Interviewer: The surface the binder covers runs across helices and neighbouring strands of a bacterial DUF503 domain-containing protein. Both chains are numbered sequentially as shown, and the binder is a nanobody.
Target sequence: MHIAMLTITFSLPGCGSLKEKRQRMGGMHERFGRNPSVAVCESGEHNSHDASEWSFVVVAASRREVESLCSRIEDKIQSTVDARIISVTREFL
Starting nanobody, the first baseline: QVQLVESGGALVQPGGSLRLSCAASGFTVSGSNLRWYRQAPGKEREWVAGMYKSAGAISYEDSVKGRFTISRDDARNTVYLQMNSLKPEDTAVYYCNVDSDDEYWGQGTQVTVSS

Co-folded model of the target and the binder:
Amino acid sequence: MHIAMLTITFSLPGCGSLKEKRQRMGGMHERFGRNPSVAVCESGEHNSHDASEWSFVVVAASRREVESLCSRIEDKIQSTVDARIISVTREFL
Amino acid sequence: QVQLVESGGALVQPGGSLRLSCAASGFTVSGSNLRWYRQAPGKEREWVAGMYKSAGAISYEDSVKGRFTISRDDARNTVYLQMNSLKPEDTAVYYCNVDSDDEYWGQGTQVTVSS
């Protein structure tokens, strides 16, 4: 069993309010939290309207599977989320 | 059919530089999420760098940040990894990868940093 924490930080250019941020970042739990191998939460930048931080705990039978899940999360975010990825970190637990 | 061919690996001294190439066919690098990975002897494969579809989305693993630069040449459909200030810890087989769903892994290219 292998476990990793994927943390992604975002910039939201042109975002002027926390309400707008929630609209642009909405659906993260629904997009990723339905997968029993993935736990998801907003992990930082809660009071910033133009920045966001989200963490994903990923579990699988092999390291290859954990790496693949992390990449799929990143790809889905890039195609569906109205924000710029600033950084990506993967930490094996 | 997607193909990725890594090249440019060599033996270099600590502090040296090396540029890796990843020639792509079957897709357009500019429309894809691109990643470099490495696997050191006796270790599991680890993510090194990512370049996302948006030209402003580039990210690096902490231990290579400031030393490695990912880039691409759209005319040659090729991804690069410029590696500077190389350390013995950077010794590994380096692989490139496109879009996670295909899981294509070539043979990679060997980088050895040793005096």
What does that patch offer a binder?

Designer: The patch is mixed. Helix residues E74, D75, S71 and Q78 offer acid and polar groups, while strand residues I85, I86 and V88 are greasy, with R84 and R90 beside them. In the starting model, the binder's R35 (CDR1) forms salt bridges with E74 and D75, N33 (CDR1) hydrogen-bonds to D75, and Y52 (CDR2) hydrogen-bonds to E74 and packs on V88. Everything here, structures and effects on binding alike, is computed from models and has not been tested in the lab.

Interviewer: Start in CDR2. Tag the I58T variant: better, worse or tie?

Designer: Better, and by a large predicted margin, so I58T joins the baseline. The contacts don't explain it. I58 has no steady target contact, T58 only grazes V88, and hydrogen bonds from Y37 to S71 and from S59 to the V88 backbone disappear.

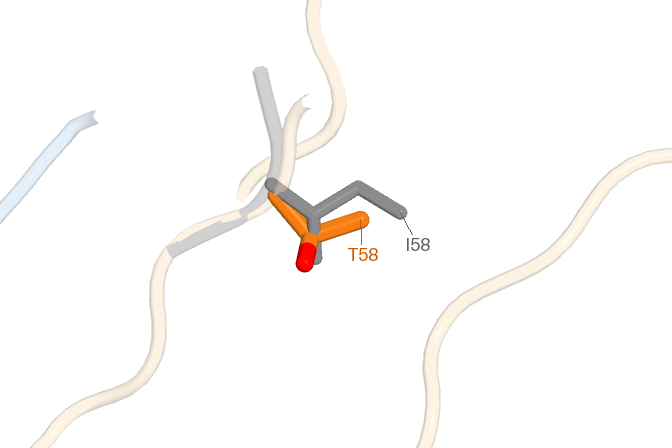
I58T, with the old binder laid onto the new pose: old side chain gray, new one orange; no target residue is close enough to be drawn. Only one of the repeated predictions is pictured each time, with dashes for its possible hydrogen bonds; some don't hold up in repeat predictions, and the text doesn't count them.

Interviewer: Next, N33P in CDR1, A55P in CDR2 and S100T in CDR3, together. True or false: relative to the baseline, they would favor binding.

Designer: False; the variant is predicted to be far worse, and the baseline stands. N33 and S100 both hydrogen-bond to D75 in the baseline, whereas the variant has no reliable modelled placement. Proline's nonpolar side chain can't replace asparagine's hydrogen bond, which may contribute, but the three mutations aren't separated.

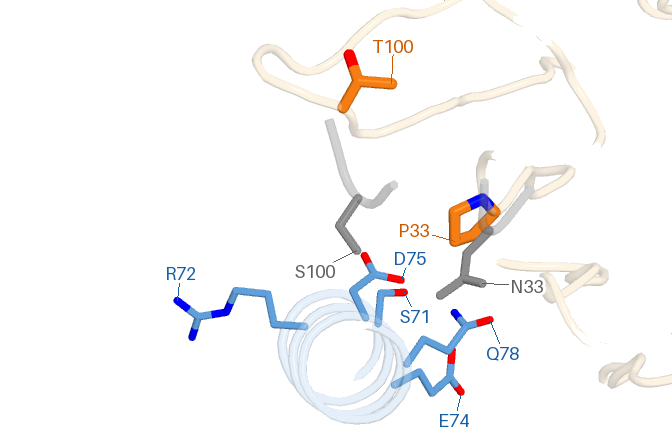
N33P and S100T beside target residues S71, R72, E74, D75 and Q78.

Interviewer: Suppose Y52D in CDR2 were present with D99N and S100N in CDR3. Would this become a poorer binder?

Designer: Yes, a far poorer one by prediction, so nothing is carried forward. Y52 hydrogen-bonds to E74 and packs on E74 and V88; the variant's pose is too uncertain to read new contacts. Aspartate would put a negative charge near acidic E74, a plausible problem, though the CDR3 mutations may share the blame.

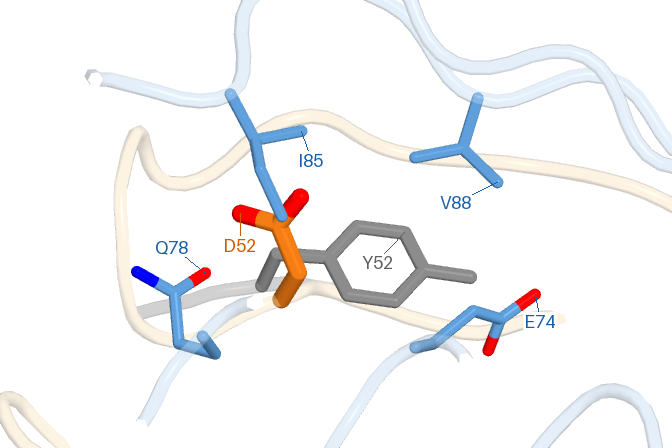
Y52D, with the variant laid onto the earlier design's pose, beside target residues E74, Q78, I85 and V88.

Interviewer: Is the pair G31N in CDR1 and S54G in CDR2 likely to be harmful?

Designer: No, likely neutral: the prediction is about level, and the baseline stays as it is. Position 31 has no steady target contact before or after. S54 loses only light touches on Q78, R84 and I85, while N33 and the backbone of K53 gain hydrogen bonds to Q78. Small gains and losses may simply cancel.

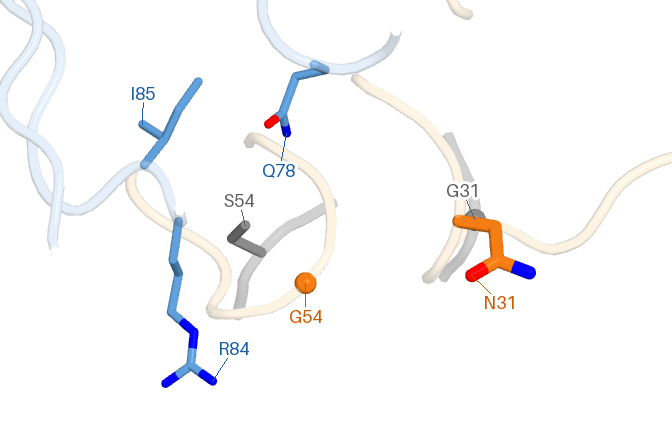
S54G and G31N beside target residues Q78, R84 and I85.

Interviewer: Can you tell me whether Y52H, S54T and S59R, all in CDR2, make a variant better, worse or the same?

Designer: Worse, and far worse by prediction; the baseline is kept. Y52 gives up its hydrogen bond to E74 and its packing on V88, S59 its packing on V88, and no dependable pose replaces them. Arginine is much larger than serine, so crowding at 59 is possible, but the mutations can't be judged singly.

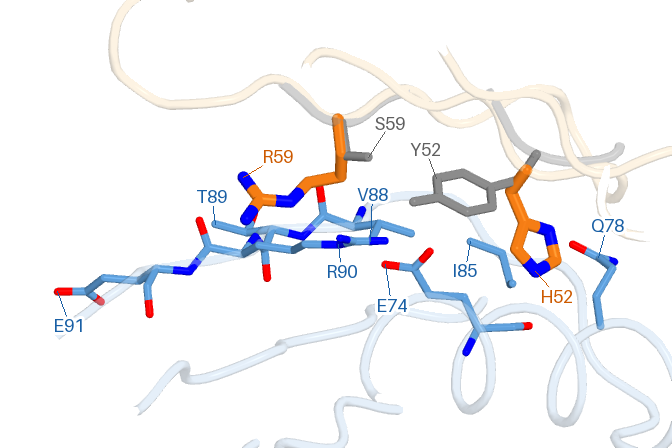
Y52H and S59R, with the variant laid onto the earlier design's pose, beside target residues E74, Q78, I85, V88, T89, R90 and E91.

Interviewer: Tag the variant with G31N in CDR1, K53A in CDR2 and D99H in CDR3.

Designer: Better, by prediction, and all three mutations enter the baseline. A53 still packs on Q78, as K53 does, and N31 stays clear of the target. D99 sits near D75 with the same charge; H99 only brushes D75. Easing that repulsion may help, even though S100 loses its hydrogen bonds to D75. No single mutation can claim the gain.

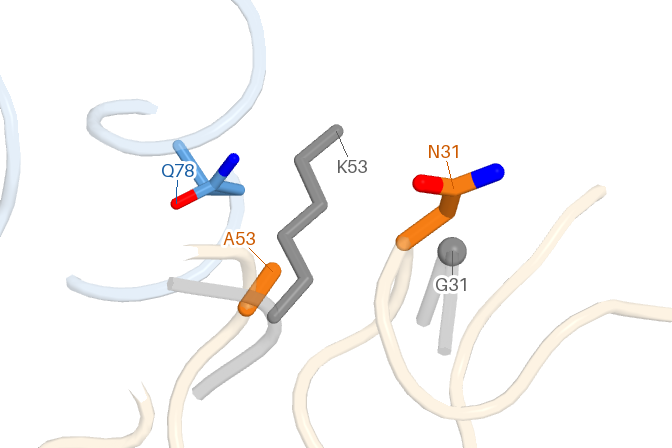
K53A and G31N beside target residue Q78.

Interviewer: True or false: S100G with E103G, both in CDR3, would favor binding relative to the baseline.

Designer: True; the variant is predicted to be better, and both mutations are carried forward. Neither S100 nor E103 holds a steady target contact by now, and G100 just touches D75. Nearby, D101 gains a hydrogen bond to S68, while A57 loses packing on I85. The new bond may help, but the two glycines aren't tested apart.

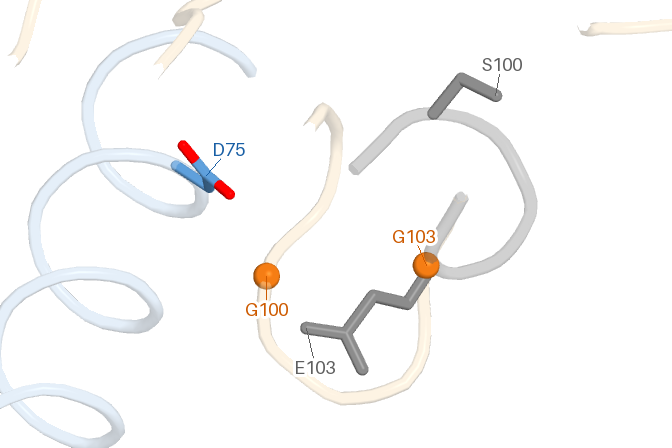
S100G and E103G, with the old binder laid onto the new pose, beside target residue D75.

Interviewer: Suppose Y52V were present, alone. Would the binder become a poorer one?

Designer: Yes, far poorer by prediction, and Y52 stays. The tyrosine's hydrogen bond to E74 and its packing on E74 and V88 give way to packing on I85, while A57 gains packing on S87. Valine has no polar group to replace the bond to E74, which likely matters.

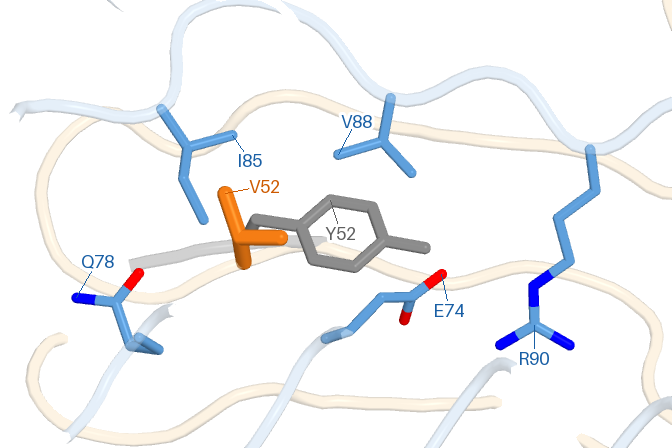
Y52V beside target residues E74, Q78, I85, V88 and R90.

Interviewer: Is N33G, a single CDR1 mutation, likely to be harmful?

Designer: Yes, likely very harmful, so the baseline keeps N33. That asparagine hydrogen-bonds to D75 and to the backbone of E74, and packs on Q78; G33 has no steady contact. Y52 picks up packing on Q78 and A53 a backbone hydrogen bond to it, but these apparently don't compensate. Glycine has no side chain to do asparagine's polar work.

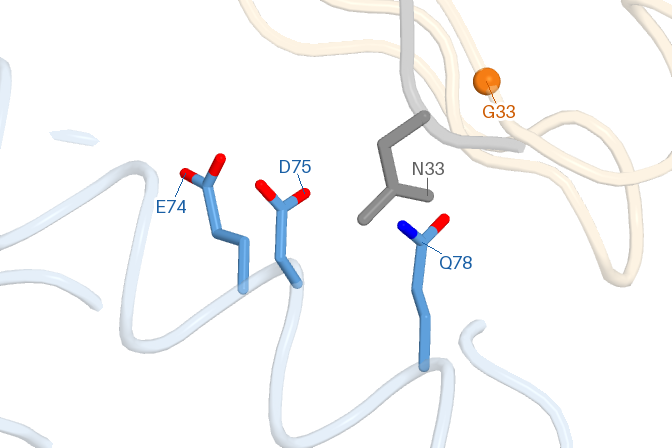
N33G beside target residues E74, D75 and Q78.

Interviewer: Can you tell me whether Y52F in CDR2 with G100L in CDR3 is better, worse or the same?

Designer: Worse, by a large predicted margin; neither is kept. F52 still packs on E74 and V88, but without the hydrogen bond to E74. L100 packs on S68, where D101 loses its hydrogen bond, and W47 loses packing on F92. Phenylalanine keeps the aromatic ring but lacks the hydroxyl, a likely cost, although G100L may add its own.

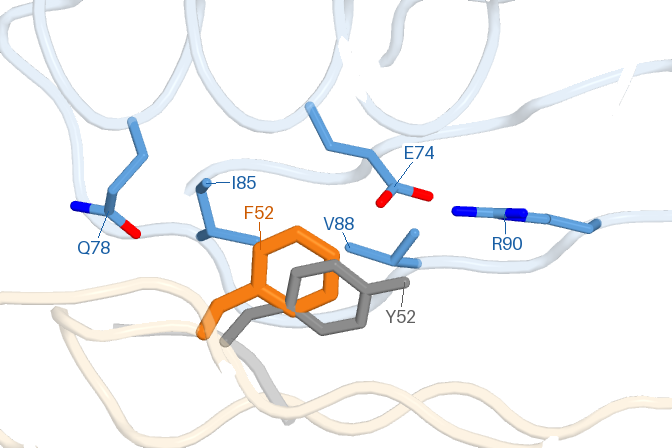
Y52F beside target residues E74, Q78, I85, V88 and R90.

Interviewer: Tag the variant carrying Y52R in CDR2 and D101Y in CDR3.

Designer: Worse, again far worse by prediction, with the baseline unchanged. The hydrogen bonds from Y52 to E74 and from D101 to S68 are both at stake, and the model settles on no trustworthy pose. Arginine's charge is opposite to E74's, yet that doesn't rescue the pair. It lacks tyrosine's aromatic ring, which may matter, but D101Y clouds the reading.

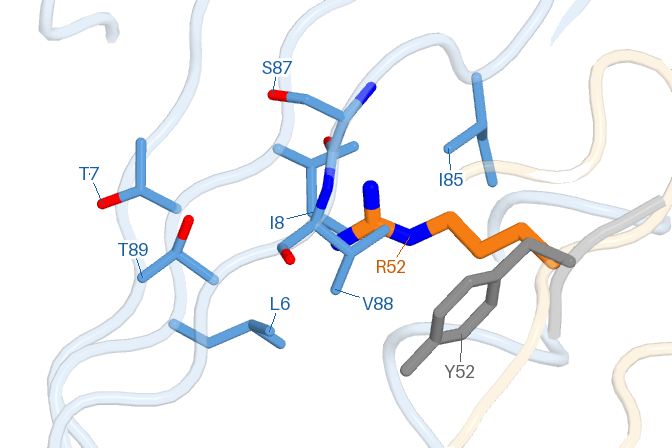
Y52R, with the variant laid onto the earlier design's pose, beside target residues L6, T7, I8, I85, S87, V88 and T89.

Interviewer: True or false: relative to the baseline, Y52I would favor binding.

Designer: False; it is predicted to disfavor binding strongly, and Y52 remains. I52 packs on E74, Q78, I85 and V88, a broader set than tyrosine reaches, but makes no hydrogen bond to E74. N33 also loses its bond to the E74 backbone, and R45 comes near like-charged R64. Greasy packing alone doesn't seem to replace tyrosine's polar contact.

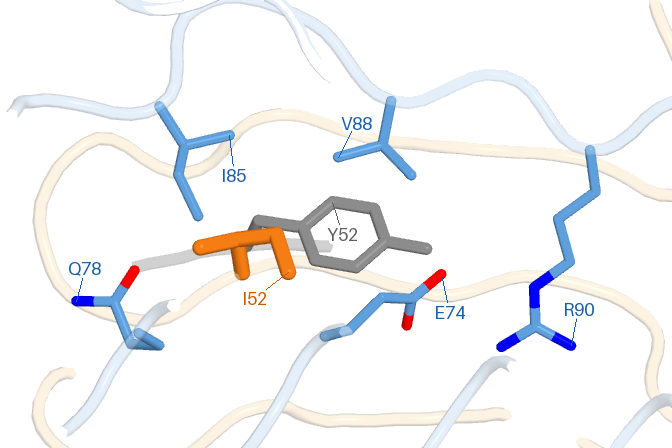
Y52I beside target residues E74, Q78, I85, V88 and R90.

Interviewer: Suppose R35Y in CDR1 and G100Q in CDR3 were present. Would this be a poorer binder?

Designer: Yes, a poorer one by prediction, so R35 and G100 stay. R35 forms salt bridges with E74 and D75 and hydrogen-bonds to S71. Y35 hydrogen-bonds to both acids and still packs on S71, but carries no positive charge to pair with them, a probable loss. Q100 touches D75 as lightly as glycine does, though its share is untested.

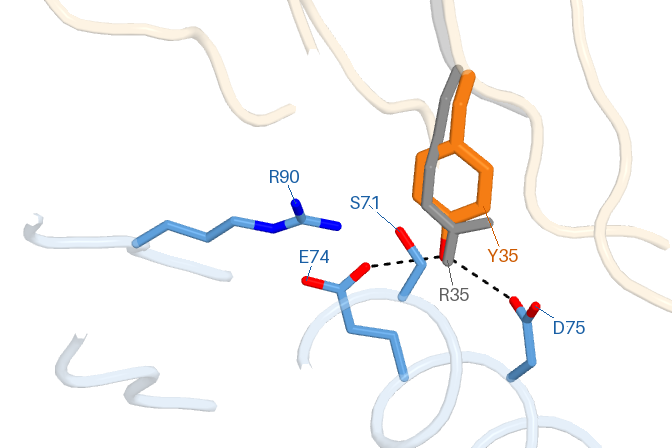
R35Y beside target residues S71, E74, D75 and R90.

Interviewer: Is S59N, at the end of CDR2, likely to be harmful?

Designer: Yes, likely harmful, and S59 is retained. The contacts don't show why: N59 keeps the packing on V88, adds packing on T89 and gains a hydrogen bond to the V88 backbone. Asparagine is bulkier than serine, so a tighter fit could carry a cost, but that is only a guess.

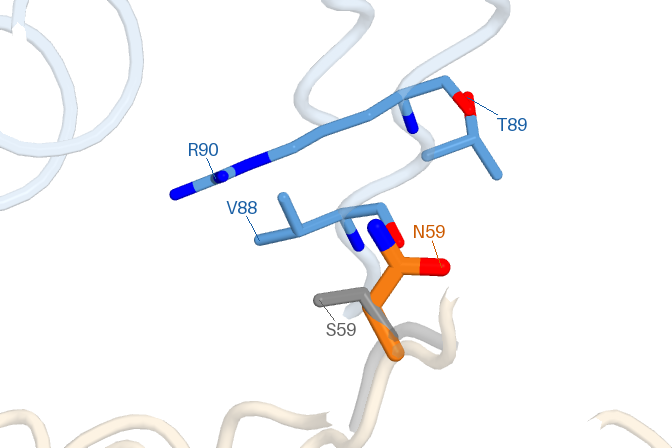
S59N beside target residues V88, T89 and R90.

Interviewer: Can you tell me whether R35N, by itself, is better, worse or the same?

Designer: Worse, and far worse by prediction; the baseline holds. R35's salt bridges with E74 and D75 and its hydrogen bonds to S71 have no modelled replacement, because the variant's placement is unclear. Asparagine is polar but uncharged, so it likely can't balance the two acids as arginine does.

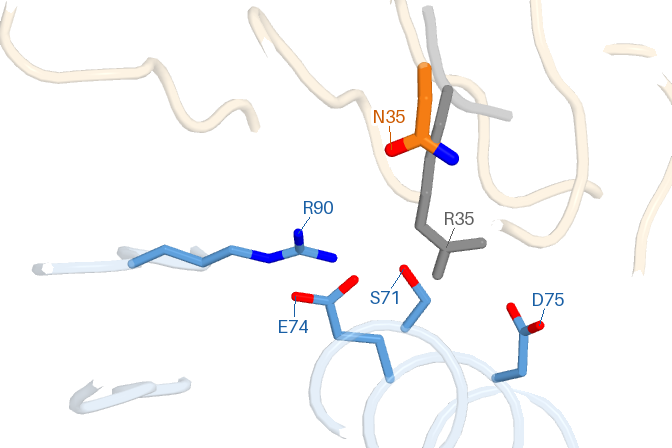
R35N beside target residues S71, E74, D75 and R90.

Interviewer: Tag the variant with N33G in CDR1, T58Y in CDR2 and D101Y in CDR3.

Designer: Worse, by a large predicted margin, and none is adopted. G33 again drops the contacts with E74, D75 and Q78, and N33G alone is already predicted to be very damaging. Y58 grazes V88 just as T58 does. Y101 packs on S68 and R72 but loses D101's hydrogen bond to S68. The last two mutations' shares stay unknown.

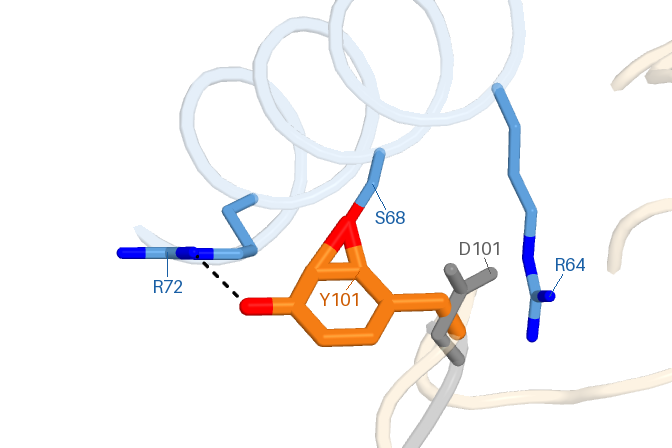
D101Y beside target residues R64, S68 and R72.

Interviewer: True or false: N33R in CDR1, A55W in CDR2 and D101R in CDR3 together would favor binding.

Designer: False; they are predicted to disfavor it strongly, and the baseline stays. N33's bonds to D75 and the E74 backbone, and D101's to S68, lose their modelled support, with no firm pose in their place. All three new side chains are larger, so crowding may outweigh any attraction between arginine and the acids. The trio can't be untangled.

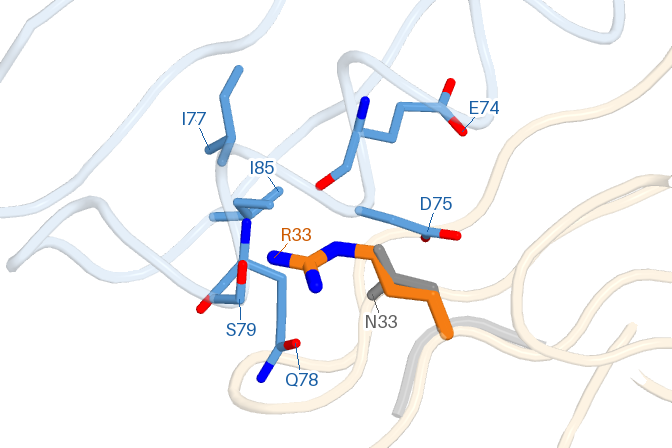
N33R, with the variant laid onto the earlier design's pose, beside target residues E74, D75, I77, Q78, S79 and I85.

Interviewer: Suppose N31Y and R35E in CDR1 and A57G in CDR2 were present. Would the binder become a poorer one?

Designer: Yes, far poorer by prediction, and the baseline is unchanged. R35's salt bridges with E74 and D75 and A57's packing on I86 are in doubt, since no clear pose emerges. Glutamate would set a negative charge against two acids, so repulsion is a likely factor, though N31Y and A57G may contribute.

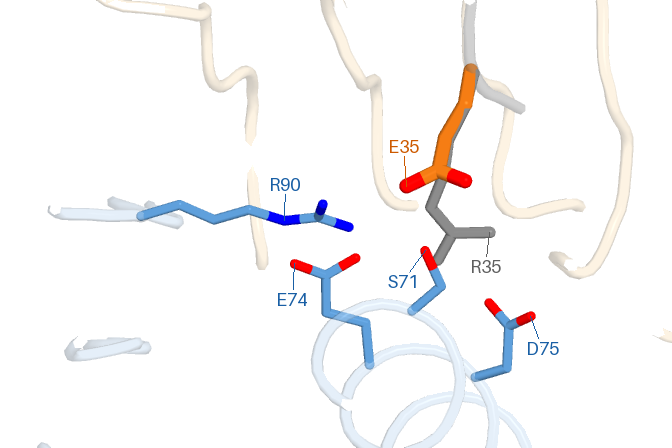
R35E, with the variant laid onto the earlier design's pose, beside target residues S71, E74, D75 and R90.

Interviewer: Which design stands as the overall best?

Designer: The one carrying I58T, G31N, K53A, D99H, S100G and E103G, predicted to be far better than the start. Its sequence: QVQLVESGGALVQPGGSLRLSCAASGFTVSNSNLRWYRQAPGKEREWVAGMYASAGATSYEDSVKGRFTISRDDARNTVYLQMNSLKPEDTAVYYCNVHGDDGYWGQGTQVTVSS

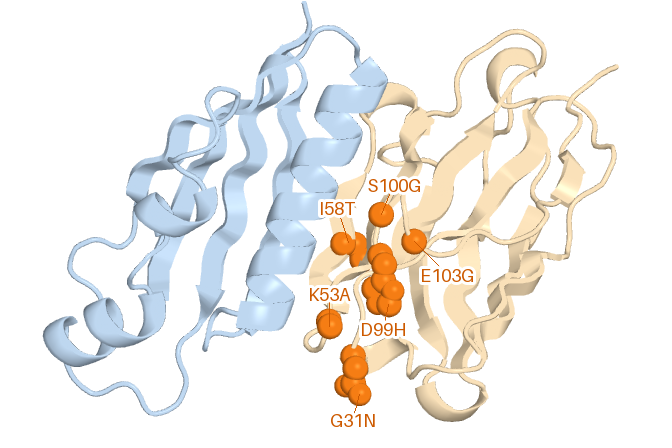
The whole final complex, target pale blue and binder pale orange, with the side chains that differ from the start as orange spheres.

Interviewer: So what does this target want from a binder?

Designer: The predictions favor three anchors. Position 35 wants a positive charge facing E74 and D75: asparagine alone is predicted to be far worse than arginine, and tyrosine and glutamate fare worse in combinations. Position 33 wants asparagine, small and polar, reaching D75, the E74 backbone and Q78; glycine alone is predicted to be very costly, and proline and arginine fail in combinations. Position 52 wants tyrosine, which pairs a hydrogen bond to E74 with packing on V88. Valine and isoleucine fail alone, and phenylalanine, histidine, aspartate and arginine fail in company.

Around them, the predictions favor modest side chains. Serine at 59 is preferred to asparagine, and alanine at 53 is enough to pack on Q78. Threonine at 58 is strongly favored over isoleucine, for reasons the contacts don't reveal. In CDR3, aspartate at 101 can bond to S68, and its replacements all appear in losing combinations. Histidine at 99 and glycines at 100 and 103 belong to favored combinations, so their separate value is uncertain. What to avoid, as far as the predictions show, is acid facing E74 and D75, or trading the polar contacts of 33 and 52 for grease or bulk.